# Fitting a nanobody to a charged helical face of an Agrobacterium toxin

This site on an Agrobacterium toxin poses a problem of mixed chemistry. A helix exposes greasy isoleucine and leucine side chains among acidic and basic ones, with arginines close by. A binder has to cover the hydrocarbon without stranding the charges around it.

Target sequence: MRAYRLTPKAQIDLELIWDYTEKSWGVSQAEVYVQSIRKTLEGLADGSVISQSAEHIRKKYRKSLIGSHIIFFKENNNAVEVVRILHHRMDTSRL

Starting nanobody: QVQLQESGGGLVQAGGSLRLSCAASGNISDPLYMGWYRQAPGKEREFVAAILRSGRTIYADSVKGRFTISRDNAKNTVYLQMNSLKPEDTAVYYCASDDDDYWGQGTQVTVSS

All structures and outcomes here come from modelling, so every statement about binding is a prediction rather than a measurement. Residues are numbered sequentially along each chain, not by an antibody scheme.

At the start, binder Leu32 and Tyr33 in CDR1, framework Phe47, and Ala50, Leu52 and Ile58 in CDR2 together cover target Ile12 and Leu16. Binder Ser54 and Arg56 face the helix's acids, while CDR3 aspartates pair with target Lys9, Arg84 and Arg94. This design is the first lead.

## Round 1

Changing leucine 32 to proline, tyrosine 33 to glutamate and aspartate 101 to leucine is predicted to be damaging. No reliable pose emerges. The old CDR1 residues cover target Leu16, and Asp101 pairs with target Arg94, so the edits plausibly put charge against hydrocarbon while removing a salt bridge.

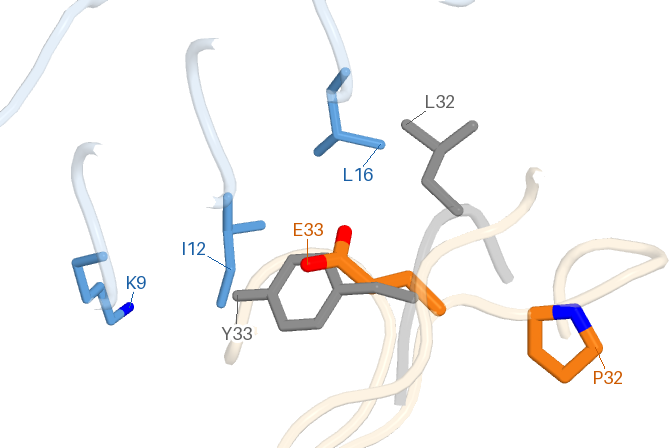
Glu33 and Pro32 laid onto the earlier pose near target Lys9, Ile12 and Leu16, with old side chains gray, new ones orange and target residues blue. In every panel, a dashed line is a polar contact in that particular model; the text goes by what most predictions agree on, which may be fewer bonds.

## Round 2

Leucine 32 to phenylalanine, tyrosine 33 to valine and leucine 52 to methionine are predicted to be tolerated. Both CDR1 positions now only graze the helix, but flexible Met52 adds target Ile12 to its contacts, and binder Asp99 pairs with target Lys9 and Arg84. Gains and losses may cancel, and the lead is unchanged.

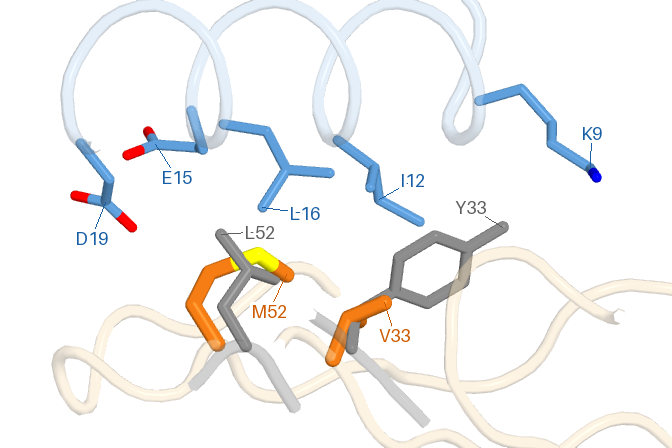
Leucine 52 to methionine and tyrosine 33 to valine, near target Ile12, Glu15 and Leu16.

## Round 3

Computed binding goes down with alanine 50 to glycine, leucine 52 to tyrosine and arginine 56 to phenylalanine. The model cannot place this variant with confidence. Glycine lacks the methyl group that touches target Ile12, and phenylalanine cannot replace arginine's salt bridges to target Glu15 and Asp19.

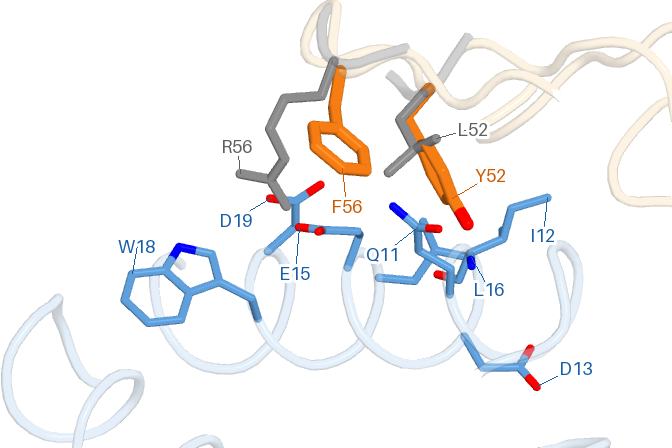
Leucine 52 to tyrosine and arginine 56 to phenylalanine, laid onto the earlier pose near target Glu15, Leu16 and Asp19.

## Round 4

Leucine 52 to phenylalanine with isoleucine 58 to valine is predicted to be damaging. In the lead, position 52 rests on target Glu15 and Leu16, and position 58 on Gln11 and Ile12. Both stay hydrophobic, which suggests that shape matters, although the uncertain pose leaves the cause open.

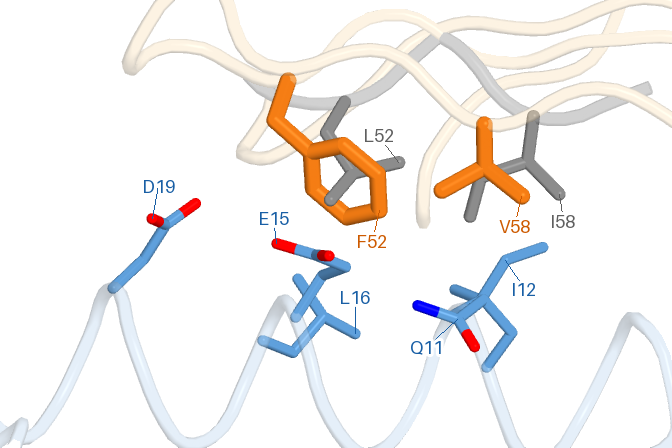
Leucine 52 to phenylalanine and isoleucine 58 to valine, near target Gln11, Ile12, Glu15 and Leu16.

## Round 5

With leucine 32 to tyrosine and arginine 56 to valine, computed binding falls. No dependable pose results. Tyrosine brings a larger ring to the position facing target Leu16, and valine has neither the reach nor the charge to engage target Glu15 and Asp19.

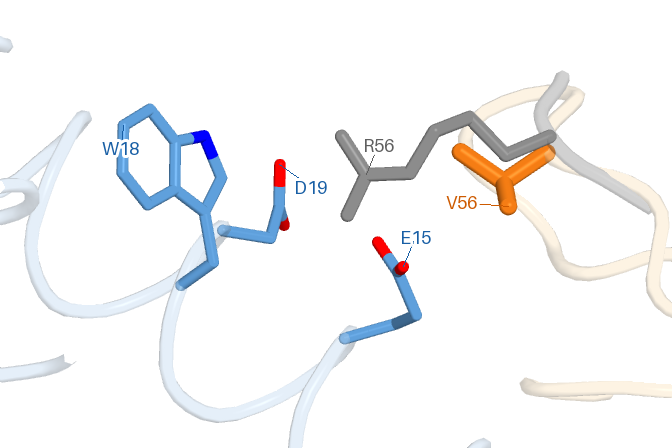
Arginine 56 to valine, near target Glu15, Trp18 and Asp19.

## Round 6

Serine 54 to arginine with isoleucine 58 to valine leaves computed binding about level, so the lead stays. Arg54 leans on target Asp19 in place of serine's hydrogen bond, and Val58 still touches target Gln11 and Ile12. Since valine is accommodated here, Phe52 becomes the likelier problem in round 4.

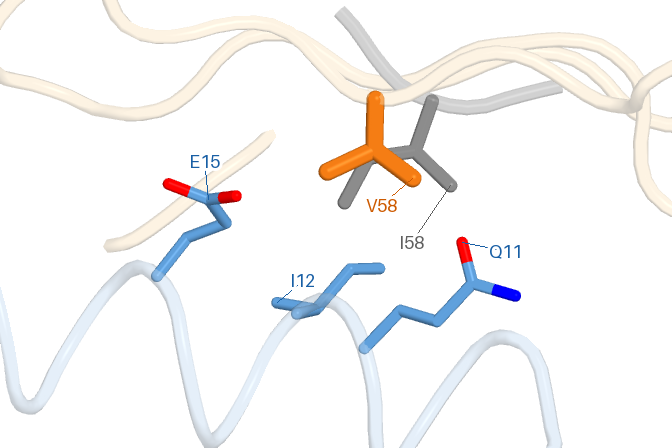
Isoleucine 58 to valine, near target Gln11, Ile12 and Glu15.

## Round 7

Serine 29 to tyrosine with isoleucine 58 to leucine is predicted to be advantageous, and this variant becomes the current lead. Leucine, branching farther from the backbone, keeps target Ile12 and trades Gln11 for Glu15. CDR1 position 29 has no lasting target contact before or after, though an indirect contribution cannot be excluded.

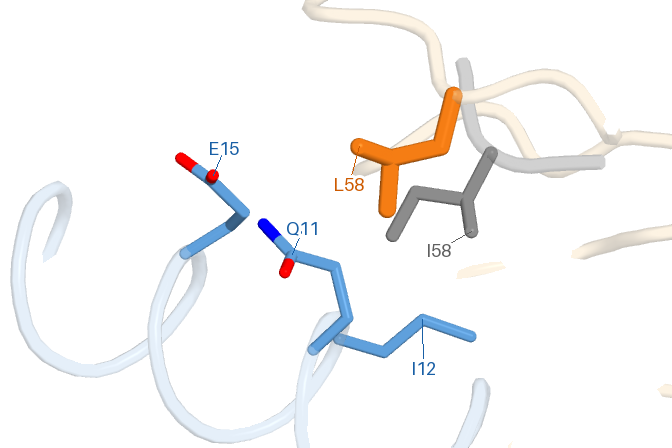
Isoleucine 58 to leucine, near target Gln11, Ile12 and Glu15.

## Round 8

Computed binding drops sharply after leucine 32 to isoleucine and aspartate 99 to asparagine. In the current lead, Leu32 covers target Leu16 and Asp99 pairs with target Arg94. Losing that charge pair may unsettle this arrangement, but without a trustworthy pose the edits cannot be separated.

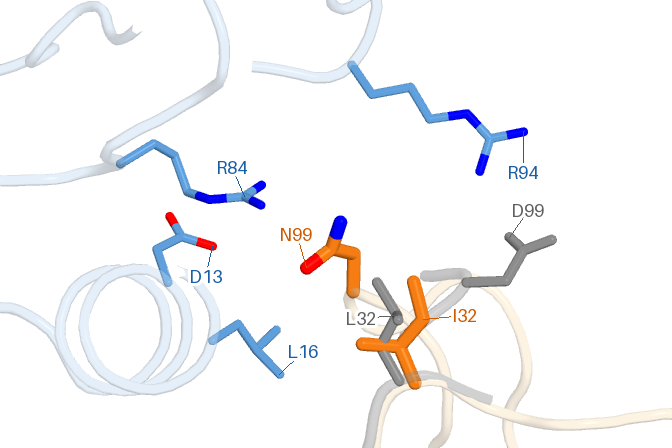
Aspartate 99 to asparagine and leucine 32 to isoleucine, laid onto the earlier pose near target Asp13, Leu16, Arg84 and Arg94.

## Round 9

Leucine 52 to isoleucine, aspartate 99 to asparagine and aspartate 101 to tyrosine are predicted to be severely damaging. The binder finds no convincing placement. Both aspartates pair with target Arg94 in the current lead, so their loss may combine with altered packing against target Glu15 and Leu16.

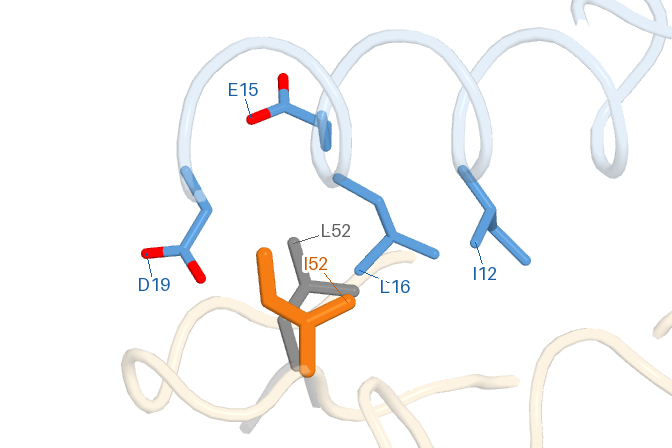
Leucine 52 to isoleucine, near target Ile12, Glu15, Leu16 and Asp19.

## Round 10

Leucine 32 to valine plus leucine 52 to histidine sends computed binding far down. The pose is unresolved. Both leucines touch target Leu16, and a shorter side chain alongside a polar ring would probably cover it less well.

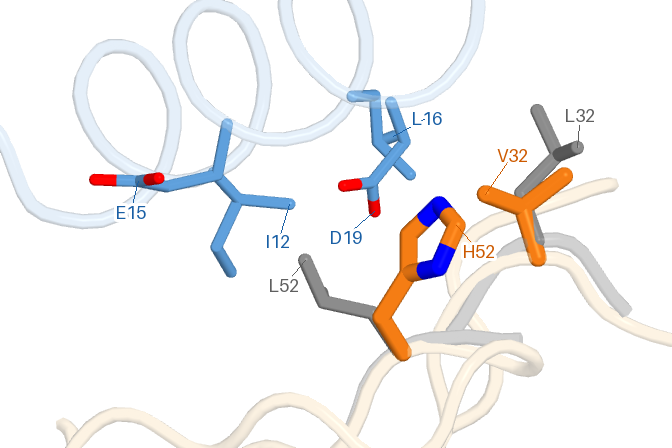
Leucine 52 to histidine and leucine 32 to valine, laid onto the earlier pose near target Glu15 and Leu16.

## Round 11

Serine 54 to arginine with aspartate 99 to tyrosine is predicted to be damaging. The edits remove serine's hydrogen bond to target Asp19 and a salt bridge to target Arg94, and no clear pose remains. Arg54 is tolerated in round 6, so suspicion leans toward position 99.

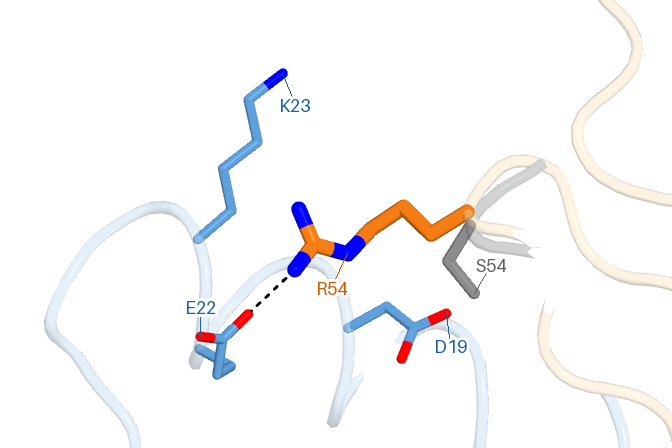
Serine 54 to arginine, near target Asp19, Glu22 and Lys23.

## Round 12

A large fall in computed binding follows arginine 56 to tyrosine, aspartate 99 to glutamine and aspartate 100 to histidine. These positions supply salt bridges to target Glu15 and Asp19, to Arg94, and to Lys9, respectively. Stripping charge from both sides of the greasy patch may explain why the model cannot settle on a pose.

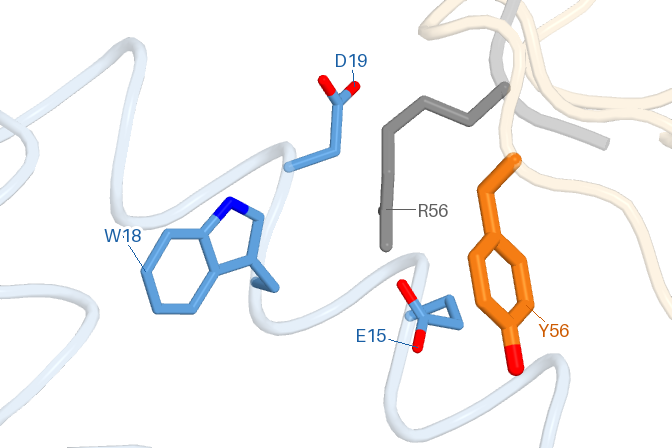
Arginine 56 to tyrosine, near target Glu15, Trp18 and Asp19.

## Round 13

Arginine 56 to methionine with aspartate 101 to phenylalanine is predicted to be strongly damaging. Docking is again uncertain. Methionine has much of arginine's length but no charge for target Glu15 and Asp19, and phenylalanine cannot form a salt bridge with target Arg94.

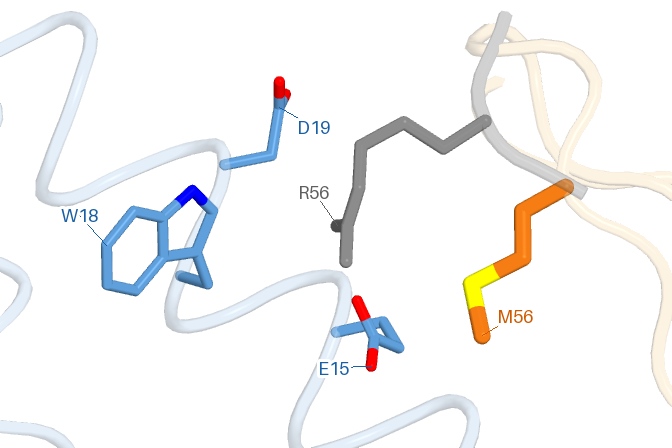
Arginine 56 to methionine, near target Glu15, Trp18 and Asp19.

## Round 14

Tyrosine 33 to valine, serine 54 to arginine and leucine 58 to valine are predicted to be tolerated, without displacing the current lead. Val33 touches target Ile12 and Leu16, Arg54 reaches a salt bridge with target Glu22, and Val58 trades target Glu15 for Gln11. Possibly offsetting the gains, binder Leu32 leaves Leu16 and Arg56 loses its hydrogen bond to the Glu15 backbone.

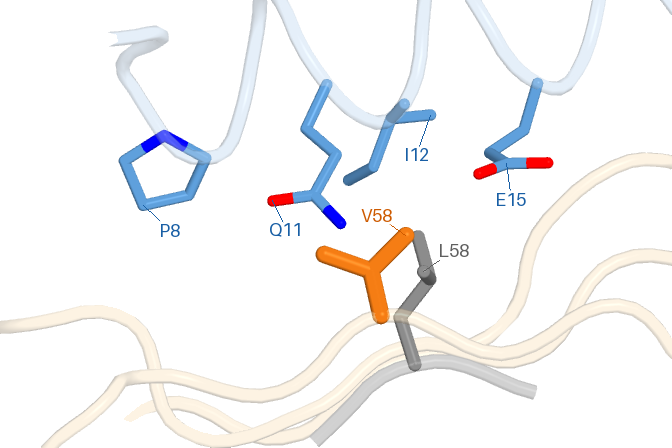
Leucine 58 to valine, near target Pro8, Gln11, Ile12 and Glu15.

## Round 15

Computed binding goes up with tyrosine 33 to alanine and aspartate 98 to asparagine, and both edits are carried forward. Ala33 only brushes target Ile12 and Leu16. Position 98 in CDR3, previously without a steady contact, now lies against Ile12, hydrogen bonds to target Asp13 and makes a backbone hydrogen bond with target Arg84. An amide can donate to Asp13 where a carboxylate would be repelled, and the smaller residue 33 may give it room.

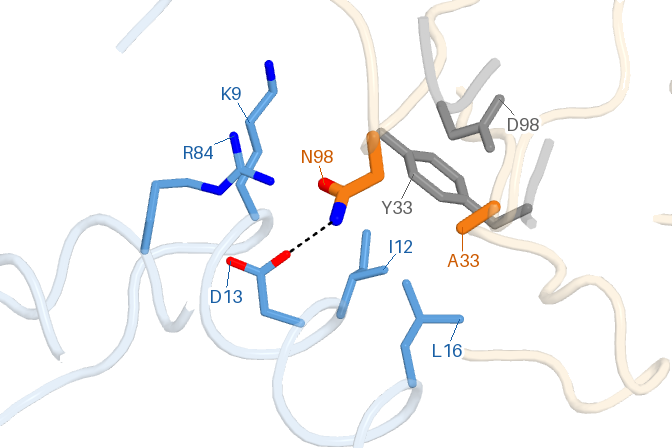
Aspartate 98 to asparagine and tyrosine 33 to alanine, near target Ile12, Asp13, Leu16 and Arg84.

## Round 16

Leucine 32 to isoleucine, aspartate 99 to asparagine and aspartate 101 to tyrosine are predicted to be advantageous, giving a new lead. The pose shifts. Ile32 extends from target Leu16 to Glu15 and Asp19. Asn99 hydrogen bonds to target Asp13 and the Lys9 backbone while resting against Lys9 and Ile12, and Tyr101 covers Leu16. Framework Tyr37 and Glu44 engage target Lys9 and Arg58, respectively, while binder Ser54 releases Asp19.

All these edits also appear in the damaging combinations of rounds 8 and 9. The difference may be that, after round 15, Asp99 has no steady partner and Asp101 only grazes the target, leaving little to lose.

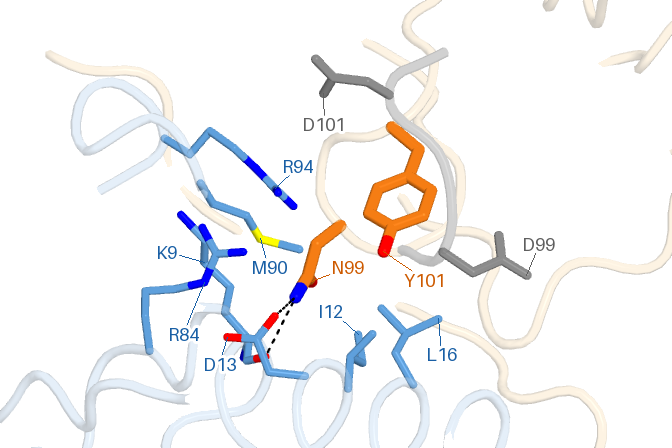
Aspartate 99 to asparagine and aspartate 101 to tyrosine, with the old binder laid onto the new pose near target Lys9, Ile12, Asp13 and Leu16.

## Round 17

Asparagine 99 to valine with tyrosine 101 to leucine drives computed binding steeply down. Val99 still touches target Lys9 and Ile12, but the hydrogen bonds vanish. Leu101 fails to hold contact with target Leu16, and binder Phe47 leaves Lys9. Hydrophobicity alone seems a poor substitute for the amide and the ring, although their separate shares are unknown.

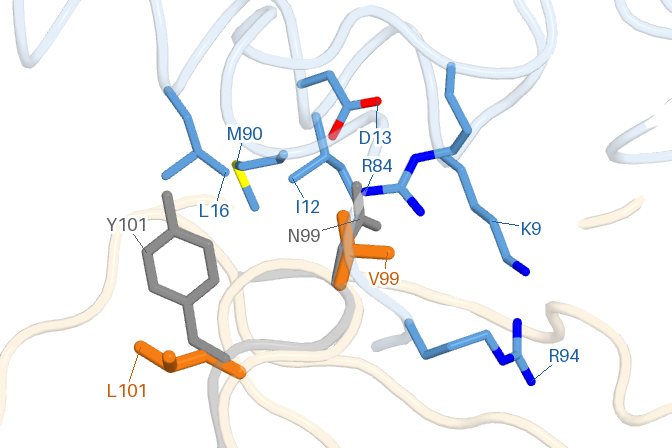
Asparagine 99 to valine and tyrosine 101 to leucine, near target Lys9, Ile12, Asp13 and Leu16.

## What this target asks of a binder

The best design is the lead from round 16, with a confidently modelled interface and far better predicted binding than the start. It carries Tyr29, Ile32, Ala33, Leu58, Asn98, Asn99 and Tyr101.

Final nanobody: QVQLQESGGGLVQAGGSLRLSCAASGNIYDPIAMGWYRQAPGKEREFVAAILRSGRTLYADSVKGRFTISRDNAKNTVYLQMNSLKPEDTAVYYCASNNDYYWGQGTQVTVSS

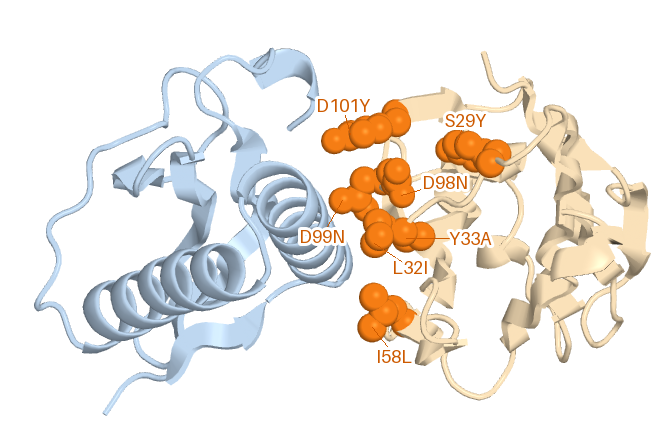
The final complex, with the target pale blue, the binder pale orange and side chains that differ from the start as orange spheres.

The predictions favor close cover of target Ile12 and Leu16. On the binder, that means a small residue at 33, aliphatic side chains at 32 and 58, and tyrosine at 101, with framework Tyr37 and Phe47 against target Lys9. Near target Asp13 they favor a neutral hydrogen bond donor, supplied by Asn98 in one pose and Asn99 in the final one.

Complementary charges line the rim: binder Asp100 pairs with target Arg84 and Arg94, Glu44 with Arg58, and Arg53 with Asp19, although Arg53 also sits near the like-charged target Lys23. Binder Arg56, which ends up hydrogen bonded to target Gln11, looks worth keeping, since every variant replacing it fares worse.

The predictions discourage rings or isoleucine at binder position 52, where only methionine appears in a tolerated substitution, and removing CDR3 aspartates while they still form salt bridges. Because edits always come in groups, these preferences are inferences, and each is worth rechecking when the pose moves.